# Mutations in a minibinder against EzrA

The target is the septation ring formation regulator EzrA from Mycoplasmatota.

Target sequence: MYDDEVRAREQLKEIQEFLKQCKNKMRTYKLPVITDNYFVQLSEANEAIEEVKKELDKKPIVINVLNTRVDTARDLVLKLYNTTNEMVRMAQCAEIAIVYGNRYRGYDEVDAGLDDARGKFFAGDYKKSLDLAIRTISLVDEDITKKLFNNEGY

Starting minibinder sequence: DSKELKKLKKLIEEKVEEFLKKNKGKMDDETRREVKRMAIRFTGFVDLPLDDDGDDYYYFRNLAREALRKLLRFMSEVERRR

Here is the predicted structure of the unmutated complex.
């Protein structure tokens, strides 16, 4: 019982630190748009952390409920971390593709498609921006994925 | 300073919940979702800054202020509807 409470408090500290790392990554990269989904997940993670704190303040503590609250908080912070990494990765890949594709803007179709891709990027749709940039460049450069991303899924 | 923003966040969250309950009959589902969306963005910009001093603190504070301004204007507009 006491050992379970001490362990849960240590887990809570680790989860809060991980959340700080997630938030710092988002702040540092300074994407032009932070999506509504990110903010929903941030709110859910914060709420889950508050539920752990509330359970730790109860007398007596119900260990099964406490462990469930900790697991939920960990899962939601991990989900936010994955969302953060995916958003940053998509944005980075989209930037790389658009910058590379600038060399082909002499073709009207590429020029127009890259402008559309840039539009999606500044609207916060980073995956669509990347997909559009790759598709556009592929009109004139058949090995674009290999050249930029070594044929790995981006 | 961080404590002041945290207090403001809680106040606004409570005000939004009160608003949604009080004006339930004045809103369709899309309007209700939009109010919630605006509120989440405001609290998100409050929550994103780290507690310690950072280069981005004033940037996100300004974004939070703009989000709050938009939220309050929209809620006021809804209350004036008939």
């Amino acid at each position: 019982m006491y050992d379970d409470e001490v362990r849960a408090r240590e887990q809570l500290k680790e989860i809060q630190e991980f959340l700080k790392q997630c938030k710092n990554k988002m702040r540092t990269y300074k994407l032009p748009v932070i999506t509504d989904n990110y903010f929903v997940q941030l709110s859910e993670a914060n709420e889950a952390i508050e539920e752990v704190k509330k359970e730790l303040d109860k007398k007596p503590i119900v260990i099964n409920v406490l462990n469930t609250r900790v697991d939920t908080a960990r899962d939601l912070v991990l989900k936010l971390y994955n969302t953060t990494n995916e958003m940053v990765r998509m944005a980075q890949c989209a930037e790389i593709a658009i910058v590379y594709g600038n060399r082909y803007r002499g073709y009207d179709e590429v020029d127009a498609g890259l402008d559309d891709a840039r539009g999606k990027f500044f609207a916060g749709d980073y995956k669509k921006s990347l997909d559009l940039a790759i598709r556009t460049i592929s009109l004139v450069d058949e090995d674009i994925t290999k050249k930029l991303f070594n044929n790995e899924g981006y | 300073d961080s404590k002041e923003l945290k207090k403001l966040k809680k106040l606004i969250e409570e005000k939004v919940e009160e608003f949604l309950k009080k004006n339930k009959g004045k809103m369709d589902d899309e309007t209700r979702r939009e109010v919630k969306r605006m509120a989440i963005r405001f609290t998100g910009f409050v929550d994103l800054p780290l507690d310690d001093d950072g280069d981005d603190y004033y940037y996100f504070r300004n974004l939070a202020r703009e989000a709050l301004r938009k939220l309050l204007r929209f809620m006021s507009e809804v209350e004036r509807r008939r």

All structures here are computed models of the complex, and all outcomes are predicted from them rather than measured.

Round 1. L50F/F60E is computed to be unfavorable against the starting design, which stays the running best. Originally, the binder's loop residue L50 rests on target K23, N24 and R27, and its F60, in helix 3, also lies against R27. Although a glutamate could in principle pair with that arginine, the variant has no reliable modeled placement, and the two mutations cannot be judged separately.

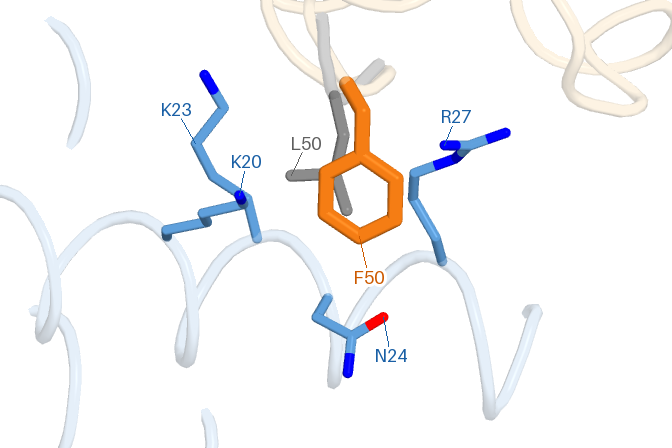
L50F near target K20, K23, N24 and R27, with the old side chain gray, the new one orange and target residues blue. The close-ups each come from a single predicted structure, whose polar contacts are dashed; the text follows the consensus of the predictions, so the two can differ.

Round 2. I40S/L48A, in helix 2, is computed to be about neutral and is not kept. Binder S40 retains target V40 but loses F39, while A48 keeps only F39 from the leucine's patch of M26, Y38, F39 and L42. New contacts, including a hydrogen bond from binder T43 to target S43, may offset the lost packing.

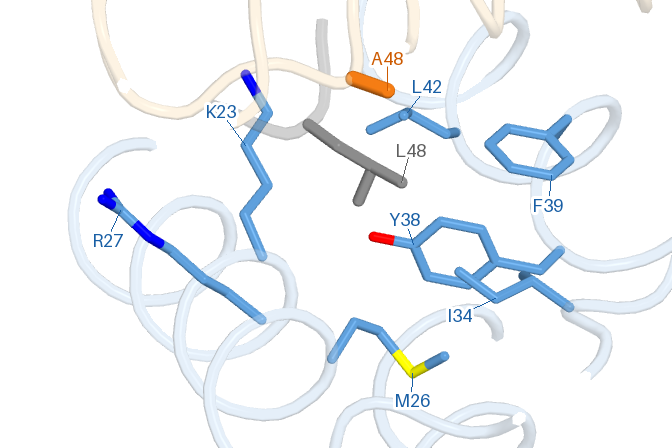
L48A with target M26, Y38, F39, L42 and their neighbors.

Round 3. R41E/G44Q/F60R is inferior by the score. Binder R41 forms a salt bridge with target D36, which a glutamate would be expected to repel. Glutamine adds bulk where binder G44 grazes target F39 and L42, and R60 brings a positive charge toward target R27. Any of these could matter, but the variant's position is too uncertain to tell.

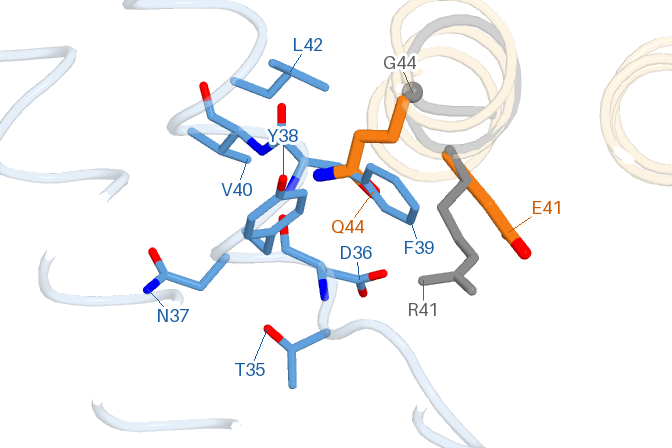
R41E/G44Q laid onto the earlier design's pose, near target D36, F39 and L42.

Round 4. R41E/F45L is computed to be unfavorable. The charge facing target D36 is again reversed, and the binder's aromatic ring against target F39 gives way to a smaller side chain. No dependable complex emerges, so charge repulsion remains an inference.

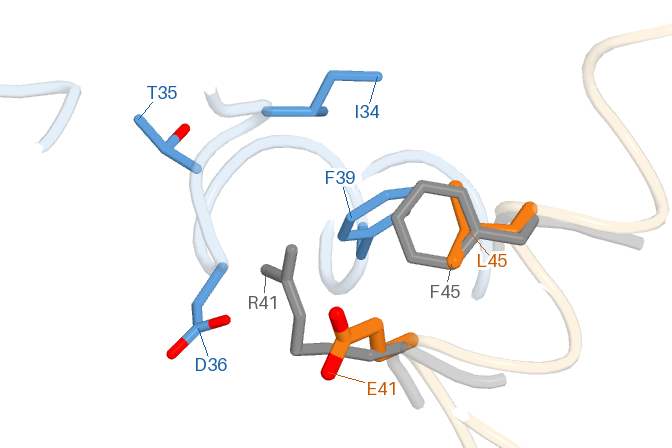
R41E/F45L beside target I34, T35, D36 and F39.

Round 5. E13K/L48Y is far superior by the score and becomes the running best. In helix 1, where E13 has no steady partner, K13 forms a salt bridge with target E47. Binder Y48 keeps the leucine's contacts, including the backbone hydrogen bond to target R27, and extends its packing to R27 and I34. Binder F60 shifts from R27 to I34. The charge pair, the broader packing or both may account for the gain.

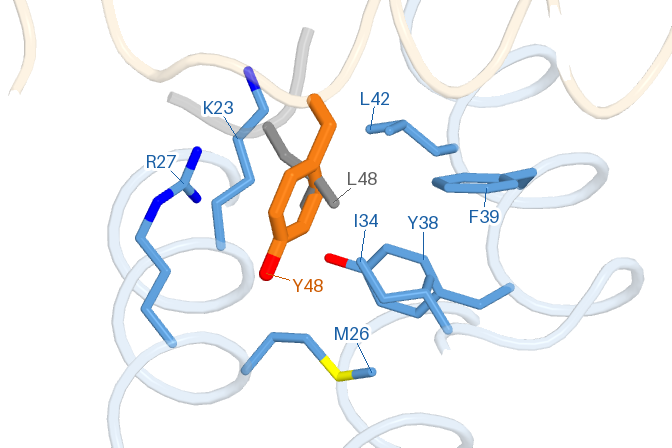
L48Y among target M26, R27, I34, Y38, F39 and L42.

Round 6. K9R/I40H is computed to be strongly unfavorable. Binder R9 only brushes target N46, from a position previously without steady contact. Whereas binder I40 lies on target D36 and V40, H40 meets V40, S43 and E44 and hydrogen-bonds to S43. The cost may lie elsewhere: binder K13 nears the like-charged target K54, and binder P49, L50 and F60 each lose a contact.

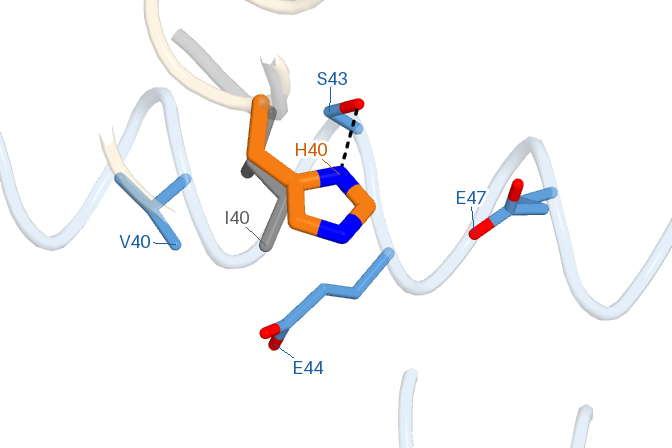
I40H near target V40, S43, E44 and E47, with the old binder laid onto the new pose.

Round 7. A39Y/F45M/D47L is far inferior by the score. In the running best, binder A39 has no steady target contact, F45 lies on target F39, and D47 hydrogen-bonds to target N46. Leucine cannot make that side-chain bond, and tyrosine needs much more room than alanine, but without a reliable placement the cause is unresolved.

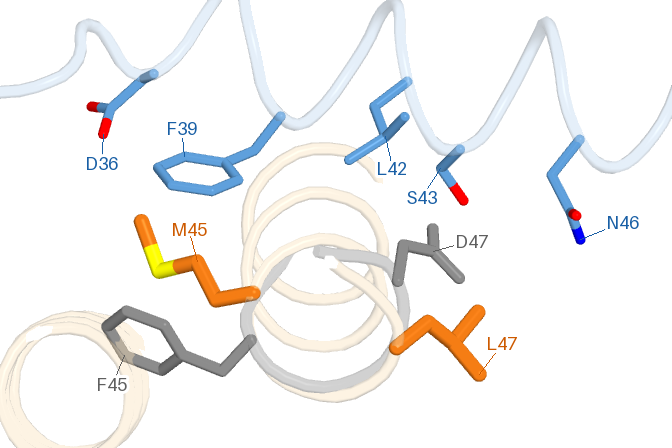
F45M/D47L with target F39, L42, S43 and N46.

Round 8. R41Q/L50M/F60M is computed to be highly unfavorable. Glutamine removes the charge that pairs with target D36. Flexible methionines replace binder L50, on target K20, K23 and R27, and binder F60, on target I34. The variant's docking is uncertain, perhaps because several supports change at once.

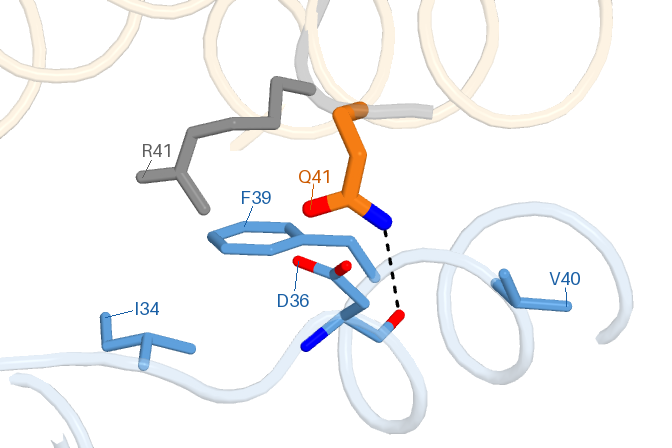
R41Q beside target I34, D36, F39 and V40.

Round 9. By the score, D47L/Y48A/P49A is far inferior. At the end of helix 2, it removes the binder's polar partner for target N46, the ring covering the hydrophobic patch, and a proline whose backbone bonds to target K23. No trustworthy pose results. Lost packing is plausible, although alanine at binder position 48 is tolerated in round 2.

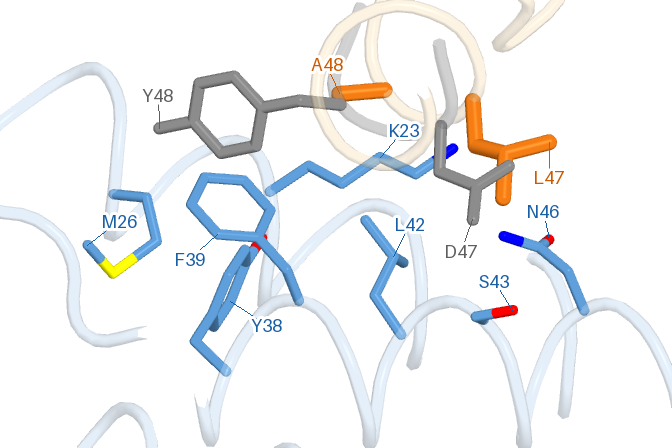
D47L/Y48A near target K23, M26, Y38, F39, L42 and N46.

Round 10. R41K/F45M is computed to be strongly unfavorable. Binder K41 preserves the salt bridge to target D36, and M45 still lies on target F39, so these contacts do not explain the result. Elsewhere some contacts form, while binder P49 loses its bond to target K23 and binder L50 leaves target K20.

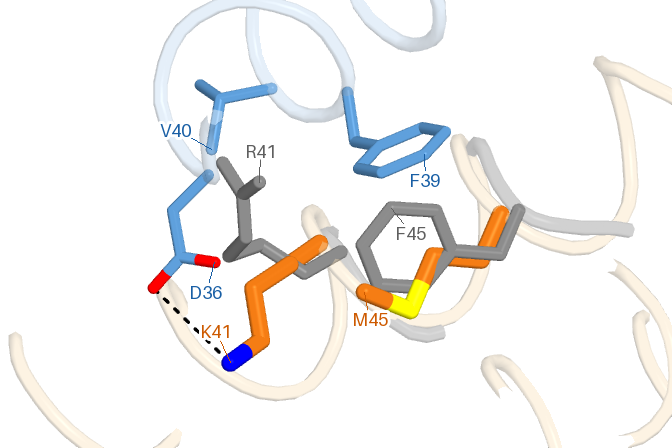
R41K/F45M near target D36, F39 and V40, with the old binder laid onto the new pose.

Round 11. D47I/Y48L is inferior by a wide margin in the score. Binder I47 packs against target N46 instead of hydrogen-bonding to it. Of the tyrosine's partners, L48 retains only target M26 and L42, and its backbone bond to R27 is gone. Thinner coverage of this patch may contribute to the decline.

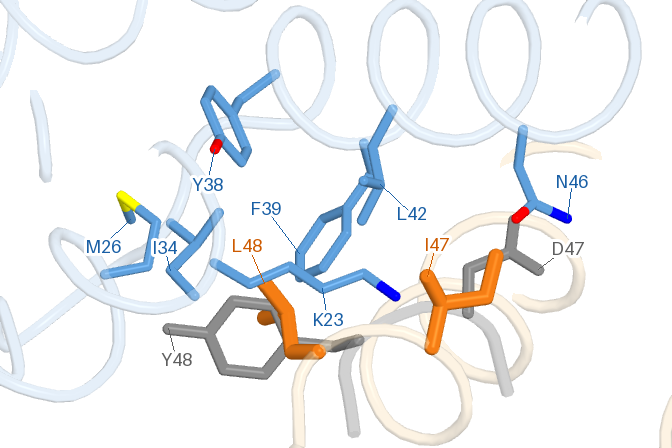
D47I/Y48L among target M26, I34, Y38, F39, L42 and N46.

Round 12. Y48T/L50I is computed to be highly unfavorable. Threonine is short and polar beside the tyrosine spanning the target's hydrophobic patch, and isoleucine alters the shape presented to target K20, K23 and R27. Both branch near the backbone and might disturb the turn out of helix 2, but the model offers no firm placement to check.

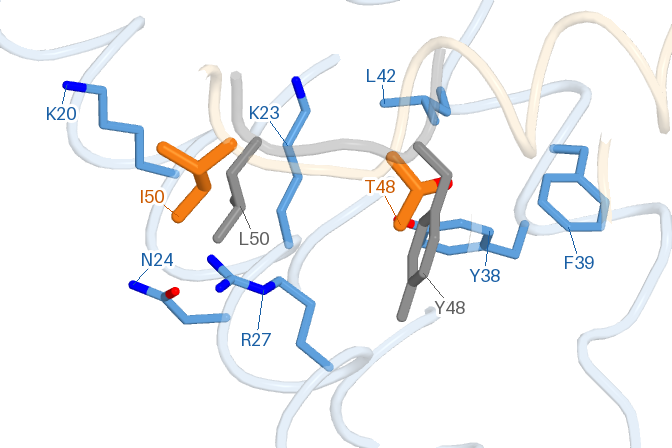
Y48T/L50I with target K20, K23, R27, Y38, F39 and L42.

Round 13. F45M/D47L is far inferior by the score. It removes the binder's ring on target F39 and its carboxylate at target N46, and the variant cannot be placed reliably. On this design, the pair is thus enough for a large setback without the A39Y of round 7.

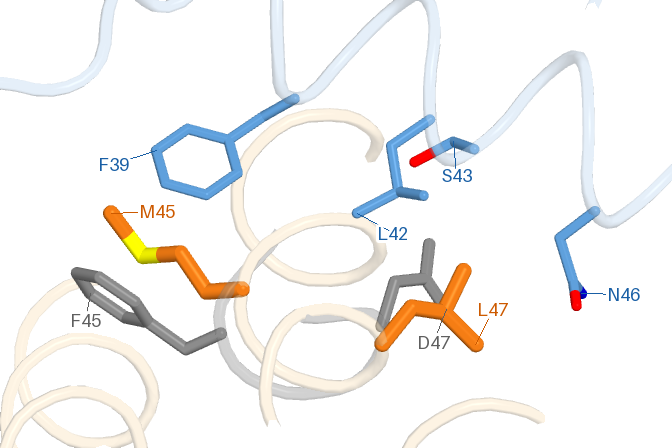
F45M/D47L beside target F39, L42, S43 and N46.

Round 14. R41K/Y48F is computed to be strongly unfavorable. The binder still offers a positive charge to target D36 and a ring to the hydrophobic patch, yet no dependable complex forms. R41K is shared with round 10, but its effect cannot be separated from the loss of the tyrosine hydroxyl.

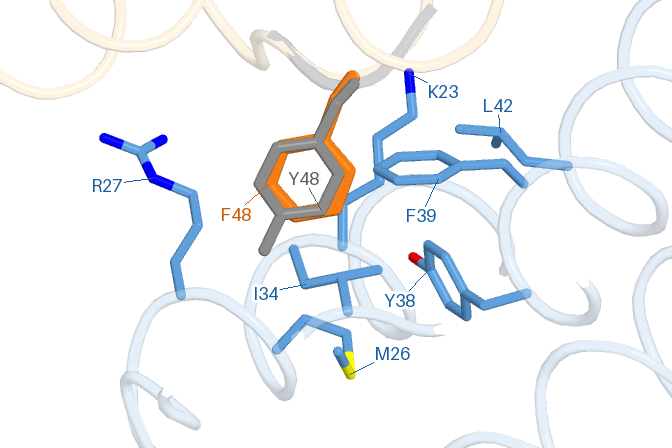
Y48F among target M26, R27, I34, Y38, F39 and L42.

Round 15. I40H/R41K/D47L is superior by the score and becomes the running best. Binder H40 leaves target D36, keeps V40, reaches E44 and hydrogen-bonds to S43. Binder K41 both packs and pairs with D36. Binder L47 trades a hydrogen bond to target N46 for packing and keeps its backbone bond to K23. Meanwhile, binder K13 loses target E47 and approaches K54. Each mutation has appeared in a far inferior variant, so its value seems to depend on the accompanying changes.

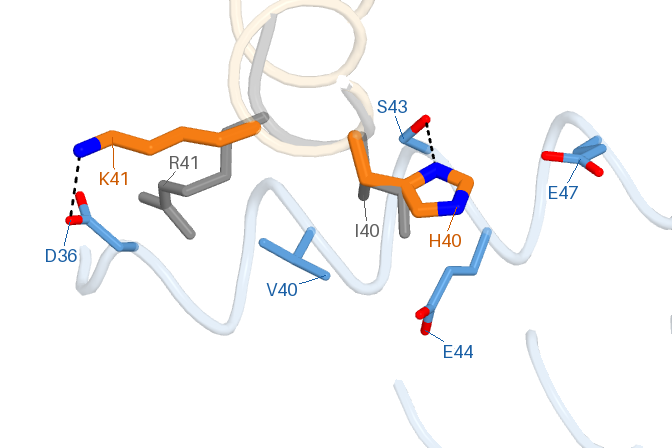
I40H/R41K near target D36, V40, S43 and E44, with the old binder laid onto the new pose.

Round 16. F45M/Y48M is computed to be favorable and is carried forward. Binder M45 stays on target F39. Binder M48 keeps the tyrosine's partners except target I34, which binder F60 picks up, and restores a backbone hydrogen bond to target R27. Flexible side chains may suit the interface as remodeled in round 15, since F45M appears only in inferior variants before then.

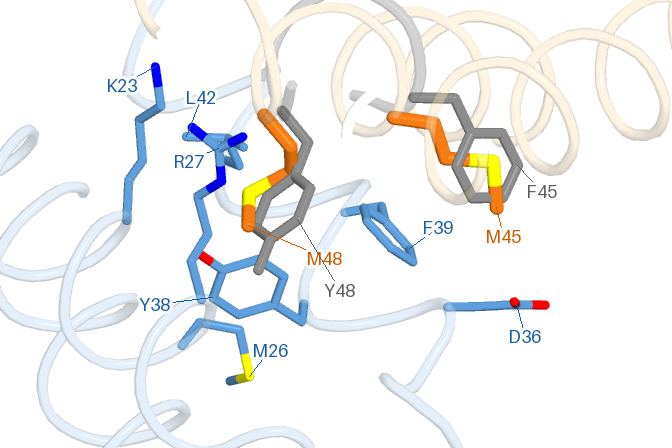
F45M/Y48M with target M26, R27, Y38, F39 and L42.

Round 17. K41T/G44M is far inferior by the score. Threonine cannot maintain the salt bridge to target D36, and methionine may crowd the spot where glycine skims target F39, L42 and S43. With no credible pose, both explanations stay tentative, though round 3 combines similar changes.

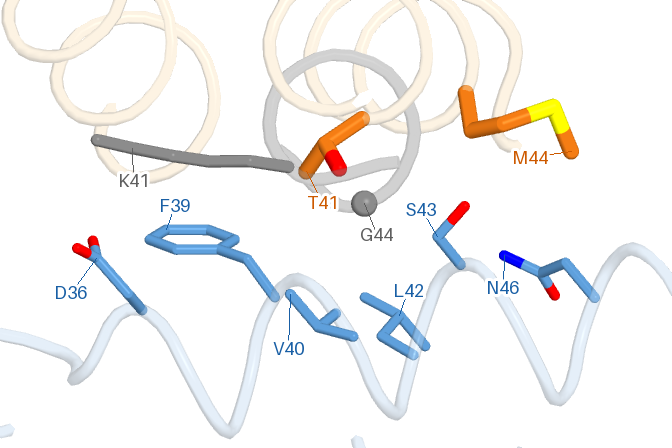
K41T/G44M near target D36, F39, L42 and S43.

Round 18. H40T/K41E/T43L is computed to be highly unfavorable. Binder T40 keeps target V40 and a backbone bond to S43 but loses packing on S43 and E44, while binder L43 scarcely reaches S43. Binder E41 puts a like charge beside target D36 in place of a salt bridge, a likely cost. Binder M48 also loses target M26 and its bond to R27, although binder K13 regains target E47.

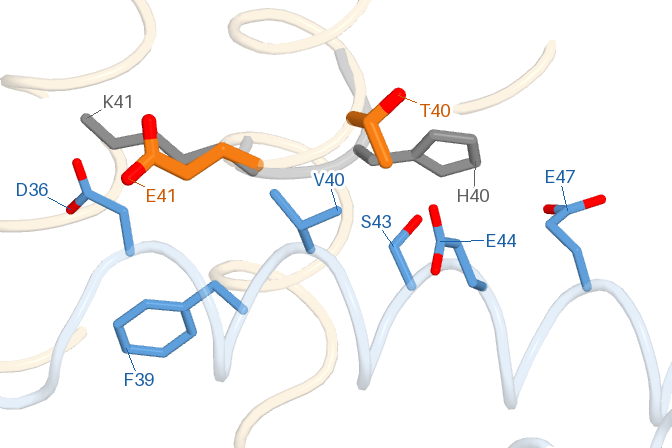
H40T/K41E beside target D36, V40, S43 and E44.

The overall best is the design from round 16. It carries E13K/I40H/R41K/F45M/D47L/L48M, is far superior to the start by the score, and has a confidently predicted interface.

Final sequence: DSKELKKLKKLIKEKVEEFLKKNKGKMDDETRREVKRMAHKFTGMVLMPLDDDGDDYYYFRNLAREALRKLLRFMSEVERRR

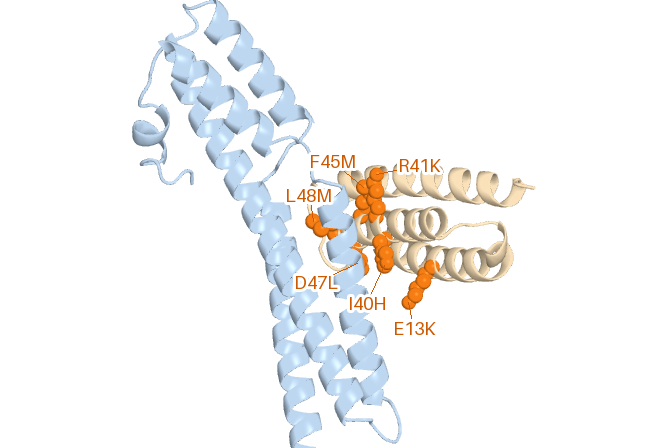
The final complex, with the target pale blue, the binder pale orange and side chains that differ from the start as orange spheres.

The predictions favor a binder whose helix 2 carries the interface. Position 48 does best with a large, mostly nonpolar side chain, methionine or tyrosine according to context, over target M26, R27, Y38, F39 and L42. Hydrophobic residues at binder positions 45 and 60 cover target F39 and I34. Position 41 calls for a positive charge opposite target D36. Lysine is favored there together with a histidine at 40 that bonds to target S43 and a leucine at 47 against target L42 and N46. In the final model, backbone hydrogen bonds link binder positions 47 and 48 to target K23 and R27, and the binder's loop residues D55 and D56, never varied, pair with target K30 and R27.

The predictions disfavor variants with an acidic or neutral residue at binder position 41, bulk in place of G44, or a replacement for L50, although each was tried only alongside other mutations. Even conservative substitutions are best judged in combination, because the same mutation can appear in both favorable and strongly unfavorable designs.